Interviewer: One leucine stands out on the target, RuvA from a Chloroflexota bacterium, because two helices of our 63-residue minibinder close around it.

The target is: MIAGIRGTLVGQSLDAVLVEVGGVTLRIAVPTSTLARMPAIGEPVRLHTHLHVREDVLSLYGFADAAEREMFDTLLTVSGVGPRVAIGVLSAISVDQLRGAIASGNVQALTAVPGVGKKLAGRLVLELKGKVDAAAIAASTGVAAGGDAELAAALAGLGYTAAEVQEAIRSLPSDPGLTLEERIVLALRHFAG

The starting binder is: MSSIRREQRRELRELMSRIMKVAGDDEDALNLIVEIVESAPYMDEEEYKEAKEKLQKMLAKYQ

Predicted structure:
């Protein structure tokens, strides 16, 4: 894992920078906000990085500060969010704006990001905010922390009571392989009857 | 936090329950319901109206 790079800026394009380190030139994909903060060509540069590894592809992503990299890593945990979408989000809105949108549930702010529709924006808010709300809901409903917490948050958003949420979760299989979508369907079947 | 009222949430729950009783494994119905449940914590008034209309149309298909 390459967590950071320090070297000489030797080039930039619309979506990446070239950083030379000891005779090696690294191509590092960056958000447009990071690109705007680059020094002049030939100057020292430091980036916080994430190495993305696929079968035959190594891609290096870079950020001007640790907060952007941490948010990039967090965004990658959400279903349907890959590196391109995560870079797009960080190019369109600041880390502070993204945190505020998640905390306040402002899905509409996220739909302004190219490639982020209402469903993905809702998933971003639900999954990222749900981890904090899950602890509070678990305390109030008796639901253990973990995967059921996002389900509990979604059902509470529809106005189901803590008792109803607890009953629905108890009715679910304990299969850790079930997606949130699958658990939603099962919970609603329980409520229907 | 969602801006829709308690009565509006109840209407969505009732419509979804009715669909769940008749839709079985209809993927279009299940996908619509999942989409609405995932958006519900943060749904605004306009999104509520759209969701209600889509649910009513889906239910009407089952007559």
């Amino acid at each position: 894992m390459i967590a950071g790079i320090r070297g000489t800026l030797v080039g930039q394009s619309l979506d990446a920078v070239l950083v030379e380190v000891g005779g090696v030139t690294l191509r590092i994909a960056v958000p447009t906000s990071t690109l705007a903060r680059m020094p002049a060509i030939g100057e020292p540069v430091r980036l916080h990085t994430h190495l993305h590894v696929r079968e035959d592809v190594l891609s290096l992503y870079g950020f001007a500060d640790a907060a952007e990299r941490e948010m990039f890593d967090t965004l990658l945990t959400v279903s349907g969010v890959g590196p391109r979408v995560a870079i797009g989000v960080l190019s369109a809105i600041s880390v502070d704006q993204l945190r505020g949108a998640i905390a306040s549930g402002n899905v509409q702010a996220l739909t302004a990001v190219p490639g982020v529709g209402k469903k993905l924006a809702g998933r971003l808010v639900l999954e990222l905010k749900g981890k904090v709300d899950a602890a509070a809901i678990a305390a109030s409903t008796g639901v253990a922390a973990g995967g059921d917490a996002e389900l509990a948050a979604a059902l509470a958003g529809l106005g189901y009571t803590a008792a109803e949420v607890q009953e629905a979760i108890r009715s679910l299989p304990s299969d850790p392989g079930l997606t949130l979508e699958e658990r939603i369907v099962l919970a609603l079947r329980h409520f229907a009857g | 936090m969602s801006s829709i009222r308690r009565e509006q949430r109840r209407e969505l729950r009732e419509l979804m329950s009715r669909i769940m009783k008749v839709a079985g494994d209809d993927e279009d119905a299940l996908n619509l319901i999942v989409e609405i449940v995932e958006s519900a914590p943060y749904m605004d008034e306009e999104e509520y109206k759209e969701a209600k209309e889509k649910l009513q149309k889906m239910l009407a298909k089952y007559q």

What surrounds that leucine?

Designer: That is the target's Leu158, beside a loop carrying Gly159 and Tyr160. Nearby, target residues Ile184, Val185 and Leu188 form a hydrophobic patch bordered by charges. Every structure and outcome here is computed, not measured.

Interviewer: Would changing the binder's Glu38 to Lys and Pro41 to Met, both in helix 2, compromise its hold?

Designer: Unlikely; the predicted hold tightens. Glu38 pairs with target Arg123 but sits near the like-charged Glu181, whereas Lys38 forms a salt bridge with Glu181. Met41 trades proline's contact with target Leu126 for Asp133, Ile137 and Ala153. Relieved repulsion and new packing could both contribute. This mutant becomes the baseline, the best design so far.

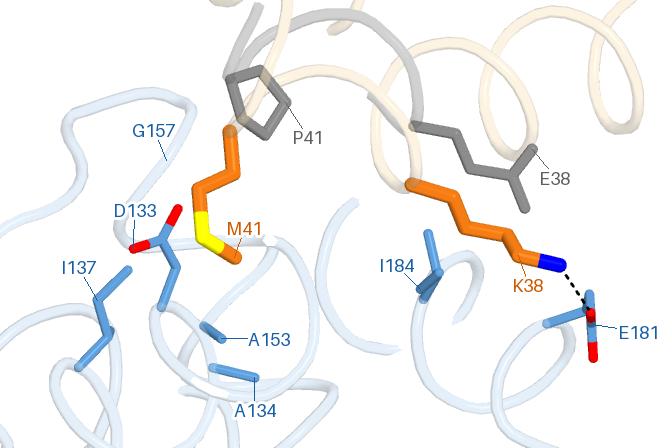
Glu38 to Lys and Pro41 to Met near target Glu181 and Ile137, with old side chains gray, new ones orange and target residues blue. Each close-up shows one of several predicted models, with close polar atoms joined by dashes; a bond that most other predictions lack is treated as absent in the text.

Interviewer: Would Ala40 to Tyr with Tyr42 to His tighten or loosen the grip?

Designer: Loosen it sharply, the prediction says, with no reliable pose. Ala40 lies against target Leu158, where tyrosine may not fit, and histidine may not reproduce Tyr42's hydrogen bond to the backbone of target Gly130. Neither change is kept.

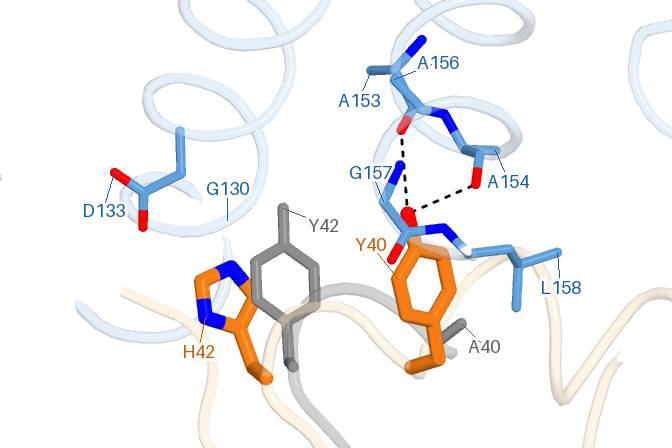
Ala40 to Tyr and Tyr42 to His near target Leu158 and Gly130.

Interviewer: Is the mutant with Ala40 to Val and Met41 to Arg worse at binding?

Designer: No, it's predicted to be better. Val40 keeps target Leu158 and adds Gly157. Arg41 gives up some of methionine's packing but hydrogen-bonds to the target's Gly130 backbone and pairs with Glu150, suggesting that a long, positive side chain suits this spot. Both changes enter the baseline.

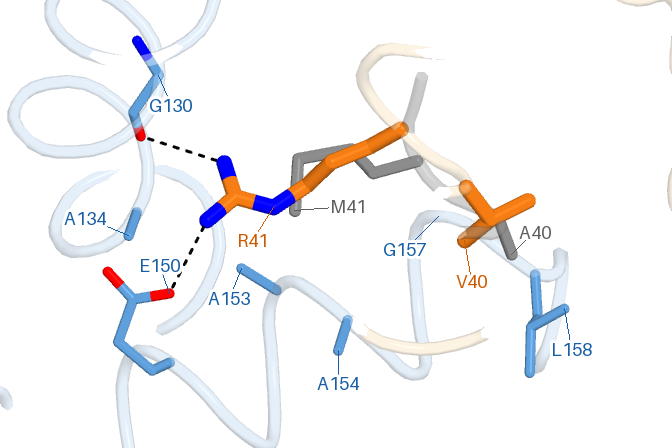
Ala40 to Val and Met41 to Arg near target Gly130, Glu150 and Leu158.

Interviewer: Would Arg13 to Ile, Gly24 to Ile, Leu30 to Thr and Arg41 to Gln leave it binding any differently?

Designer: Yes, far more weakly in the prediction, which finds no trustworthy pose. In the baseline, Arg13 in helix 1 hydrogen-bonds to the target's Leu158 backbone, loop residue Gly24 bonds to Arg189, and Leu30 rests on Val185. Those contacts and Arg41's are all at risk, so no single change can be blamed.

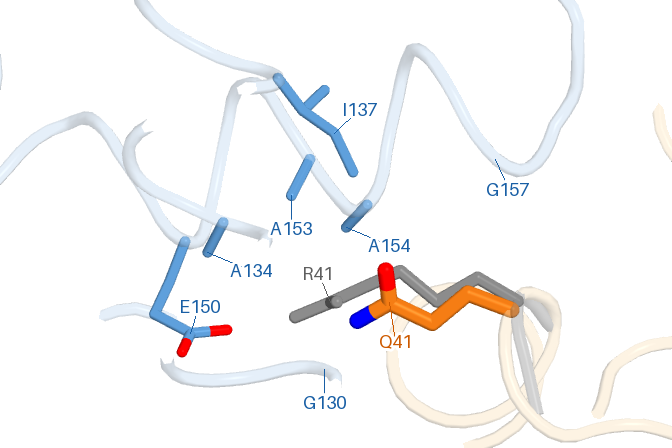
Arg41 to Gln, overlaid on the baseline pose, near target Gly130 and Glu150.

Interviewer: Would Arg13 to Gln, Leu30 to Ala, Val34 to Glu and Lys38 to Asn compromise the hold?

Designer: Yes, probably severely, and the modelled placement is uncertain. Val34 touches target Ile184 and Glu181, so glutamate there could put a charge against both a greasy surface and another acid. Asn38 cannot keep the salt bridge, and Ala30 offers less to target Val185.

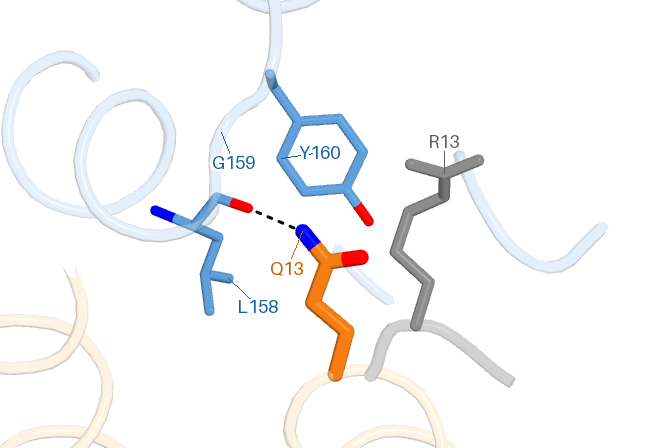
Arg13 to Gln near target Leu158, Gly159 and Tyr160.

Interviewer: Would Arg9 to Tyr with Arg13 to Glu tighten or loosen the grip?

Designer: The predicted grip loosens greatly. These helix 1 arginines donate hydrogen bonds to the backbone of target Gly157 and Leu158. Tyr9 only leans on those residues, and Glu13 bonds to target Tyr160 instead. Backbone carbonyls at a helix end welcome donors, which may explain the loss.

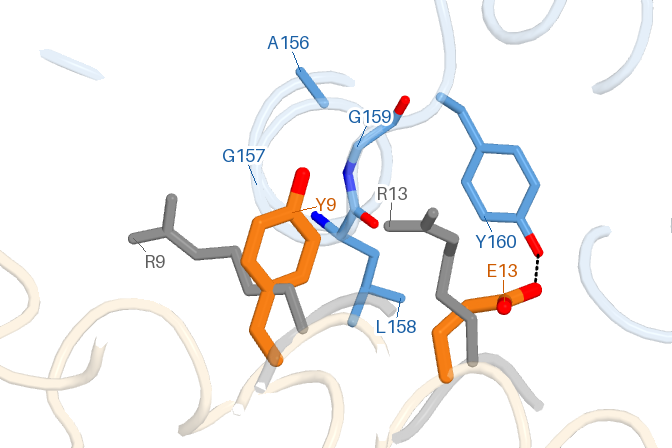
Arg9 to Tyr and Arg13 to Glu near target Gly157, Leu158 and Tyr160.

Interviewer: Is the mutant with Met16 to Val, Lys38 to Leu, Tyr42 to Leu and Glu47 to Trp a worse binder?

Designer: Yes, it's predicted to be worse. Leu38 keeps target Ile184 but loses the Glu181 salt bridge, and Trp47, in helix 3, loses the one to Arg123. Val16 moves from target Leu158 to Leu188, while Leu42 stays on Leu126. The added hydrophobicity apparently doesn't repay the lost contacts.

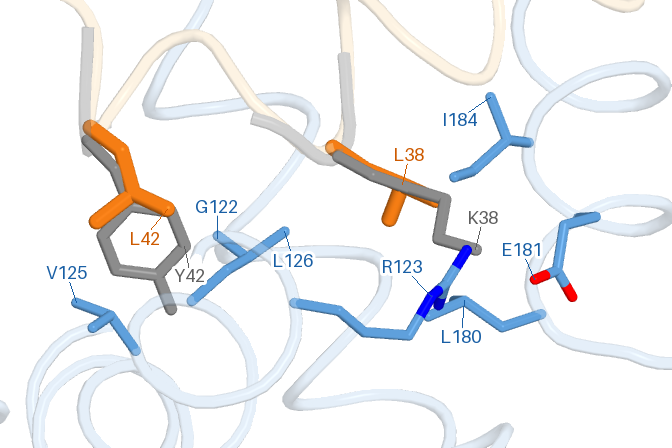
Lys38 to Leu and Tyr42 to Leu, with the old binder overlaid on the new pose, near target Leu126, Glu181 and Ile184.

Interviewer: Would Leu12 to Val with Arg41 to Phe alter binding?

Designer: Yes, the computed binding is much weaker. Leu12 has no stable target contact, and Val12 only grazes Leu158. Phe41 rests on target Gly157 but can make neither of arginine's polar bonds, so I suspect position 41, though it isn't changed alone.

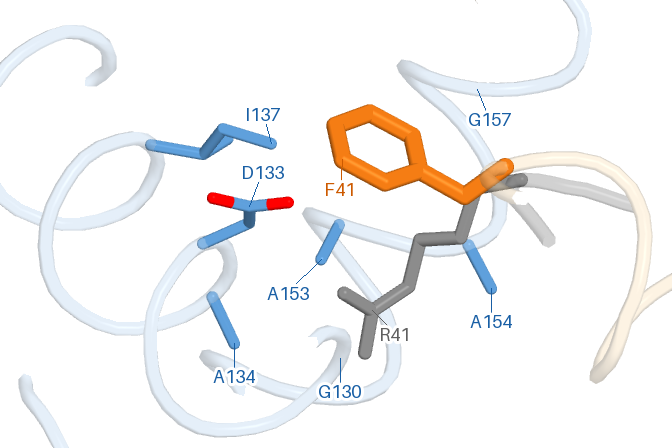
Arg41 to Phe near target Gly130, Ala153 and Gly157.

Interviewer: Would Met1 to Phe and Val37 to Phe compromise the hold?

Designer: Yes, badly, by prediction. Position 1 hardly engages the target either way. Val37 sits on target Leu158 and Ile184, and Phe37 also reaches Leu151, Ala154, Leu155 and Leu188. Yet the binder's Arg9, Val40 and Arg41 each lose a contact, so the ring may wedge its neighbors out of place.

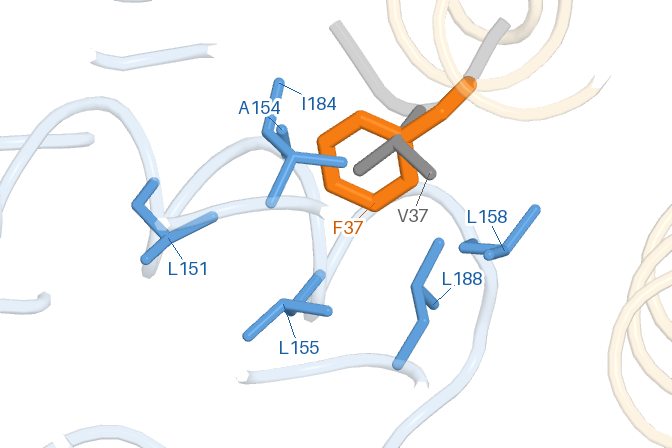
Val37 to Phe among target Leu151, Leu155, Leu158 and Ile184.

Interviewer: Would Arg13 to Leu with Tyr42 to Met tighten or loosen the grip?

Designer: Loosen it a great deal, in the model. Met42 touches target Leu126 and Glu127 just as tyrosine does. Leu13 retains only target Tyr160, losing the backbone bond to Leu158, and Arg41's salt bridge also goes. That points toward position 13, without proving it.

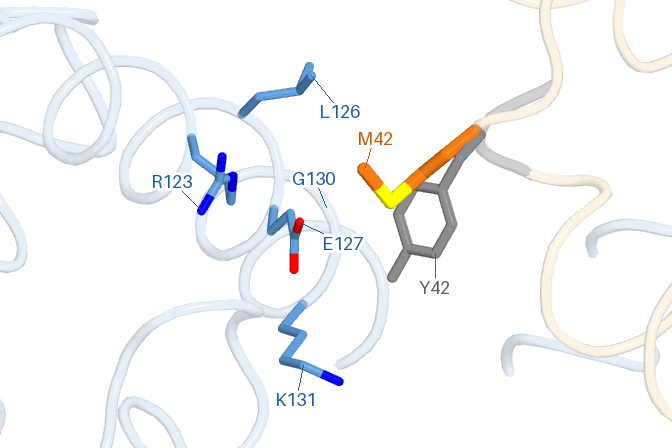
Tyr42 to Met near target Leu126 and Glu127.

Interviewer: Is the mutant with Leu12 to Asp, Arg41 to Ser, Tyr42 to Gln and Glu47 to Asp worse at binding?

Designer: Yes, far worse as computed, with no dependable pose to inspect. Serine is presumably too short for Arg41's partners, and glutamine offers target Leu126 less hydrophobic surface. Asp12 and Asp47 may contribute too.

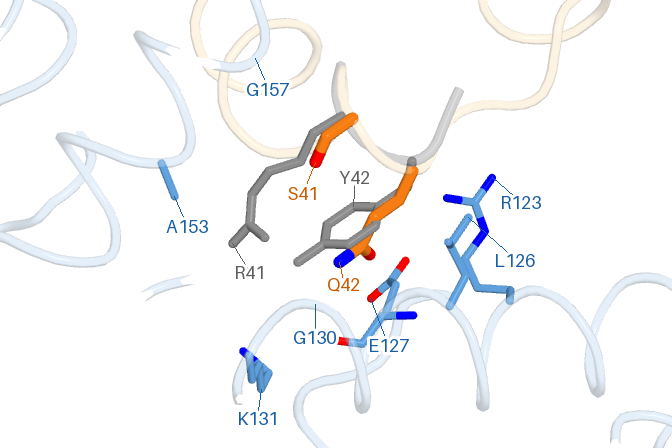
Arg41 to Ser and Tyr42 to Gln, overlaid on the baseline pose, near target Leu126 and Gly130.

Interviewer: Would Val37 to Ala with Glu47 to Lys leave it binding any differently?

Designer: No, predicted binding is essentially the same. Ala37 only brushes the target's hydrophobic patch, Lys47 loses the salt bridge to Arg123, and Arg41 loses its bridge to Glu150. The contacts don't explain why this costs so little, but neither bridge looks indispensable. The baseline stays.

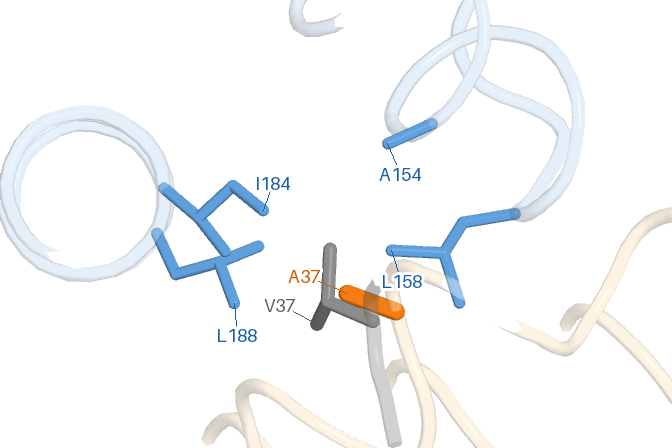
Val37 to Ala near target Ala154, Leu158, Ile184 and Leu188.

Interviewer: Would Ser17 to Val and Arg41 to Lys compromise the hold?

Designer: Yes, the predicted hold weakens. Val17, in helix 1, meets target Ala192 more fully than serine does. Lys41 keeps the charge but merely skims target Gly130, without either polar bond. Arginine's reach and broad hydrogen-bonding tip may matter more than charge alone.

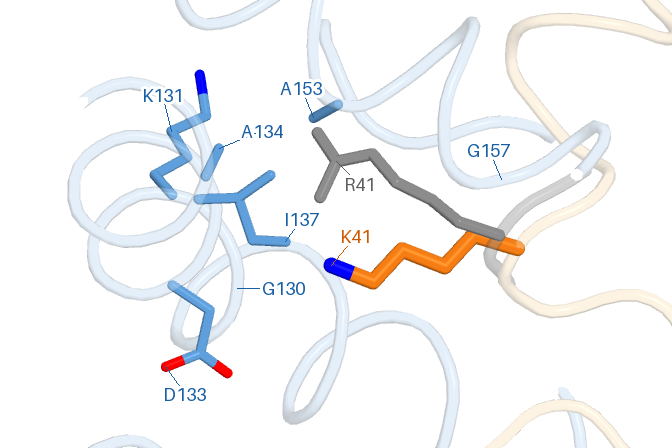
Arg41 to Lys near target Gly130 and Ala153.

Interviewer: Would Val37 to Trp with Glu47 to Tyr tighten or loosen the grip?

Designer: Loosen it drastically, as modelled, leaving no credible pose. Since the mutant with Lys47 tolerates losing the Arg123 bridge, tryptophan is the likelier cause. Like phenylalanine, it may be too bulky between target Leu158 and Ile184.

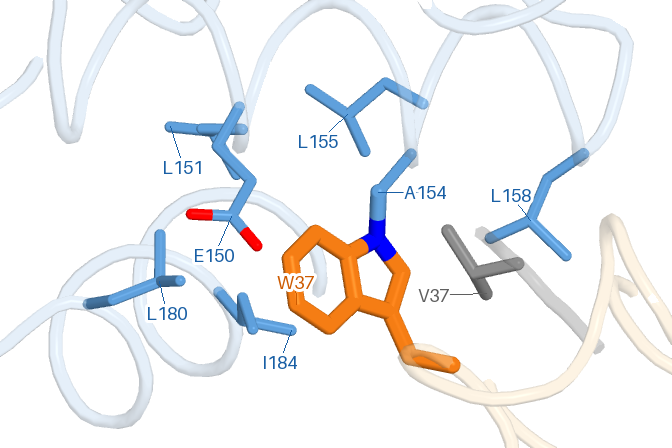
Val37 to Trp near target Leu155, Leu158 and Ile184.

Interviewer: Is the mutant with Ser3 to Ala, Arg9 to Gln, Ser17 to Ala and Ile33 to Met a worse binder?

Designer: No, it's predicted to be better, and all four changes are kept. Gln9 preserves the backbone bond to target Gly157 and adds contact with Gly159. Met33, in helix 2, settles onto target Leu188, which isoleucine scarcely reaches. Positions 3 and 17 make little or no contact. The binder's Leu12, Met20 and Val37 gain packing, perhaps outweighing Asp25's lost salt bridge to target Arg189.

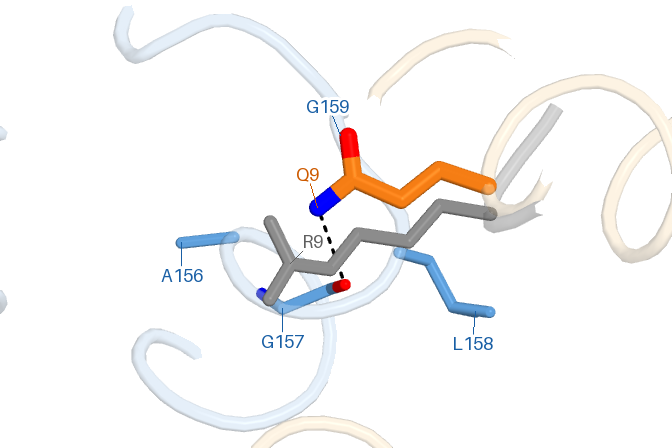
Arg9 to Gln near target Gly157, Leu158 and Gly159.

Interviewer: Which design comes out best overall?

Designer: That one. It is predicted to bind far better than the start, with a confidently modelled interface.

Its sequence is: MSAIRREQQRELRELMARIMKVAGDDEDALNLMVEIVKSVRYMDEEEYKEAKEKLQKMLAKYQ

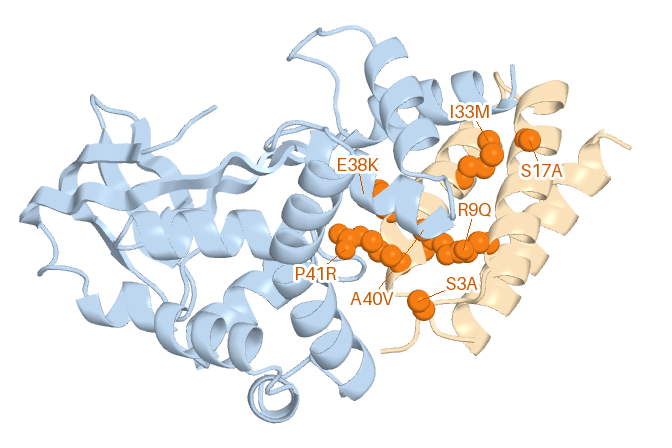
The final complex, with the target pale blue, the binder pale orange and side chains that differ from the start as orange spheres.

Interviewer: So what does this target want from a binder?

Designer: The predictions favor moderate hydrophobic side chains over the target's Leu158, Ile184, Val185 and Leu188: binder Met16, Met20, Leu30, Met33, Val34, Val37 and Val40. Around them, they favor Gln9 and Arg13 as donors to the target's Gly157 and Leu158 backbone, Lys38 facing Glu181, Arg41 reaching Gly130 and Glu150, and Tyr42 on Leu126. Position 47 seems more forgiving. They argue against aromatic rings at 37 or 40, acids facing target Glu181, and replacing Arg13 or Arg41. Because every mutant combines changes, each of these preferences is an inference.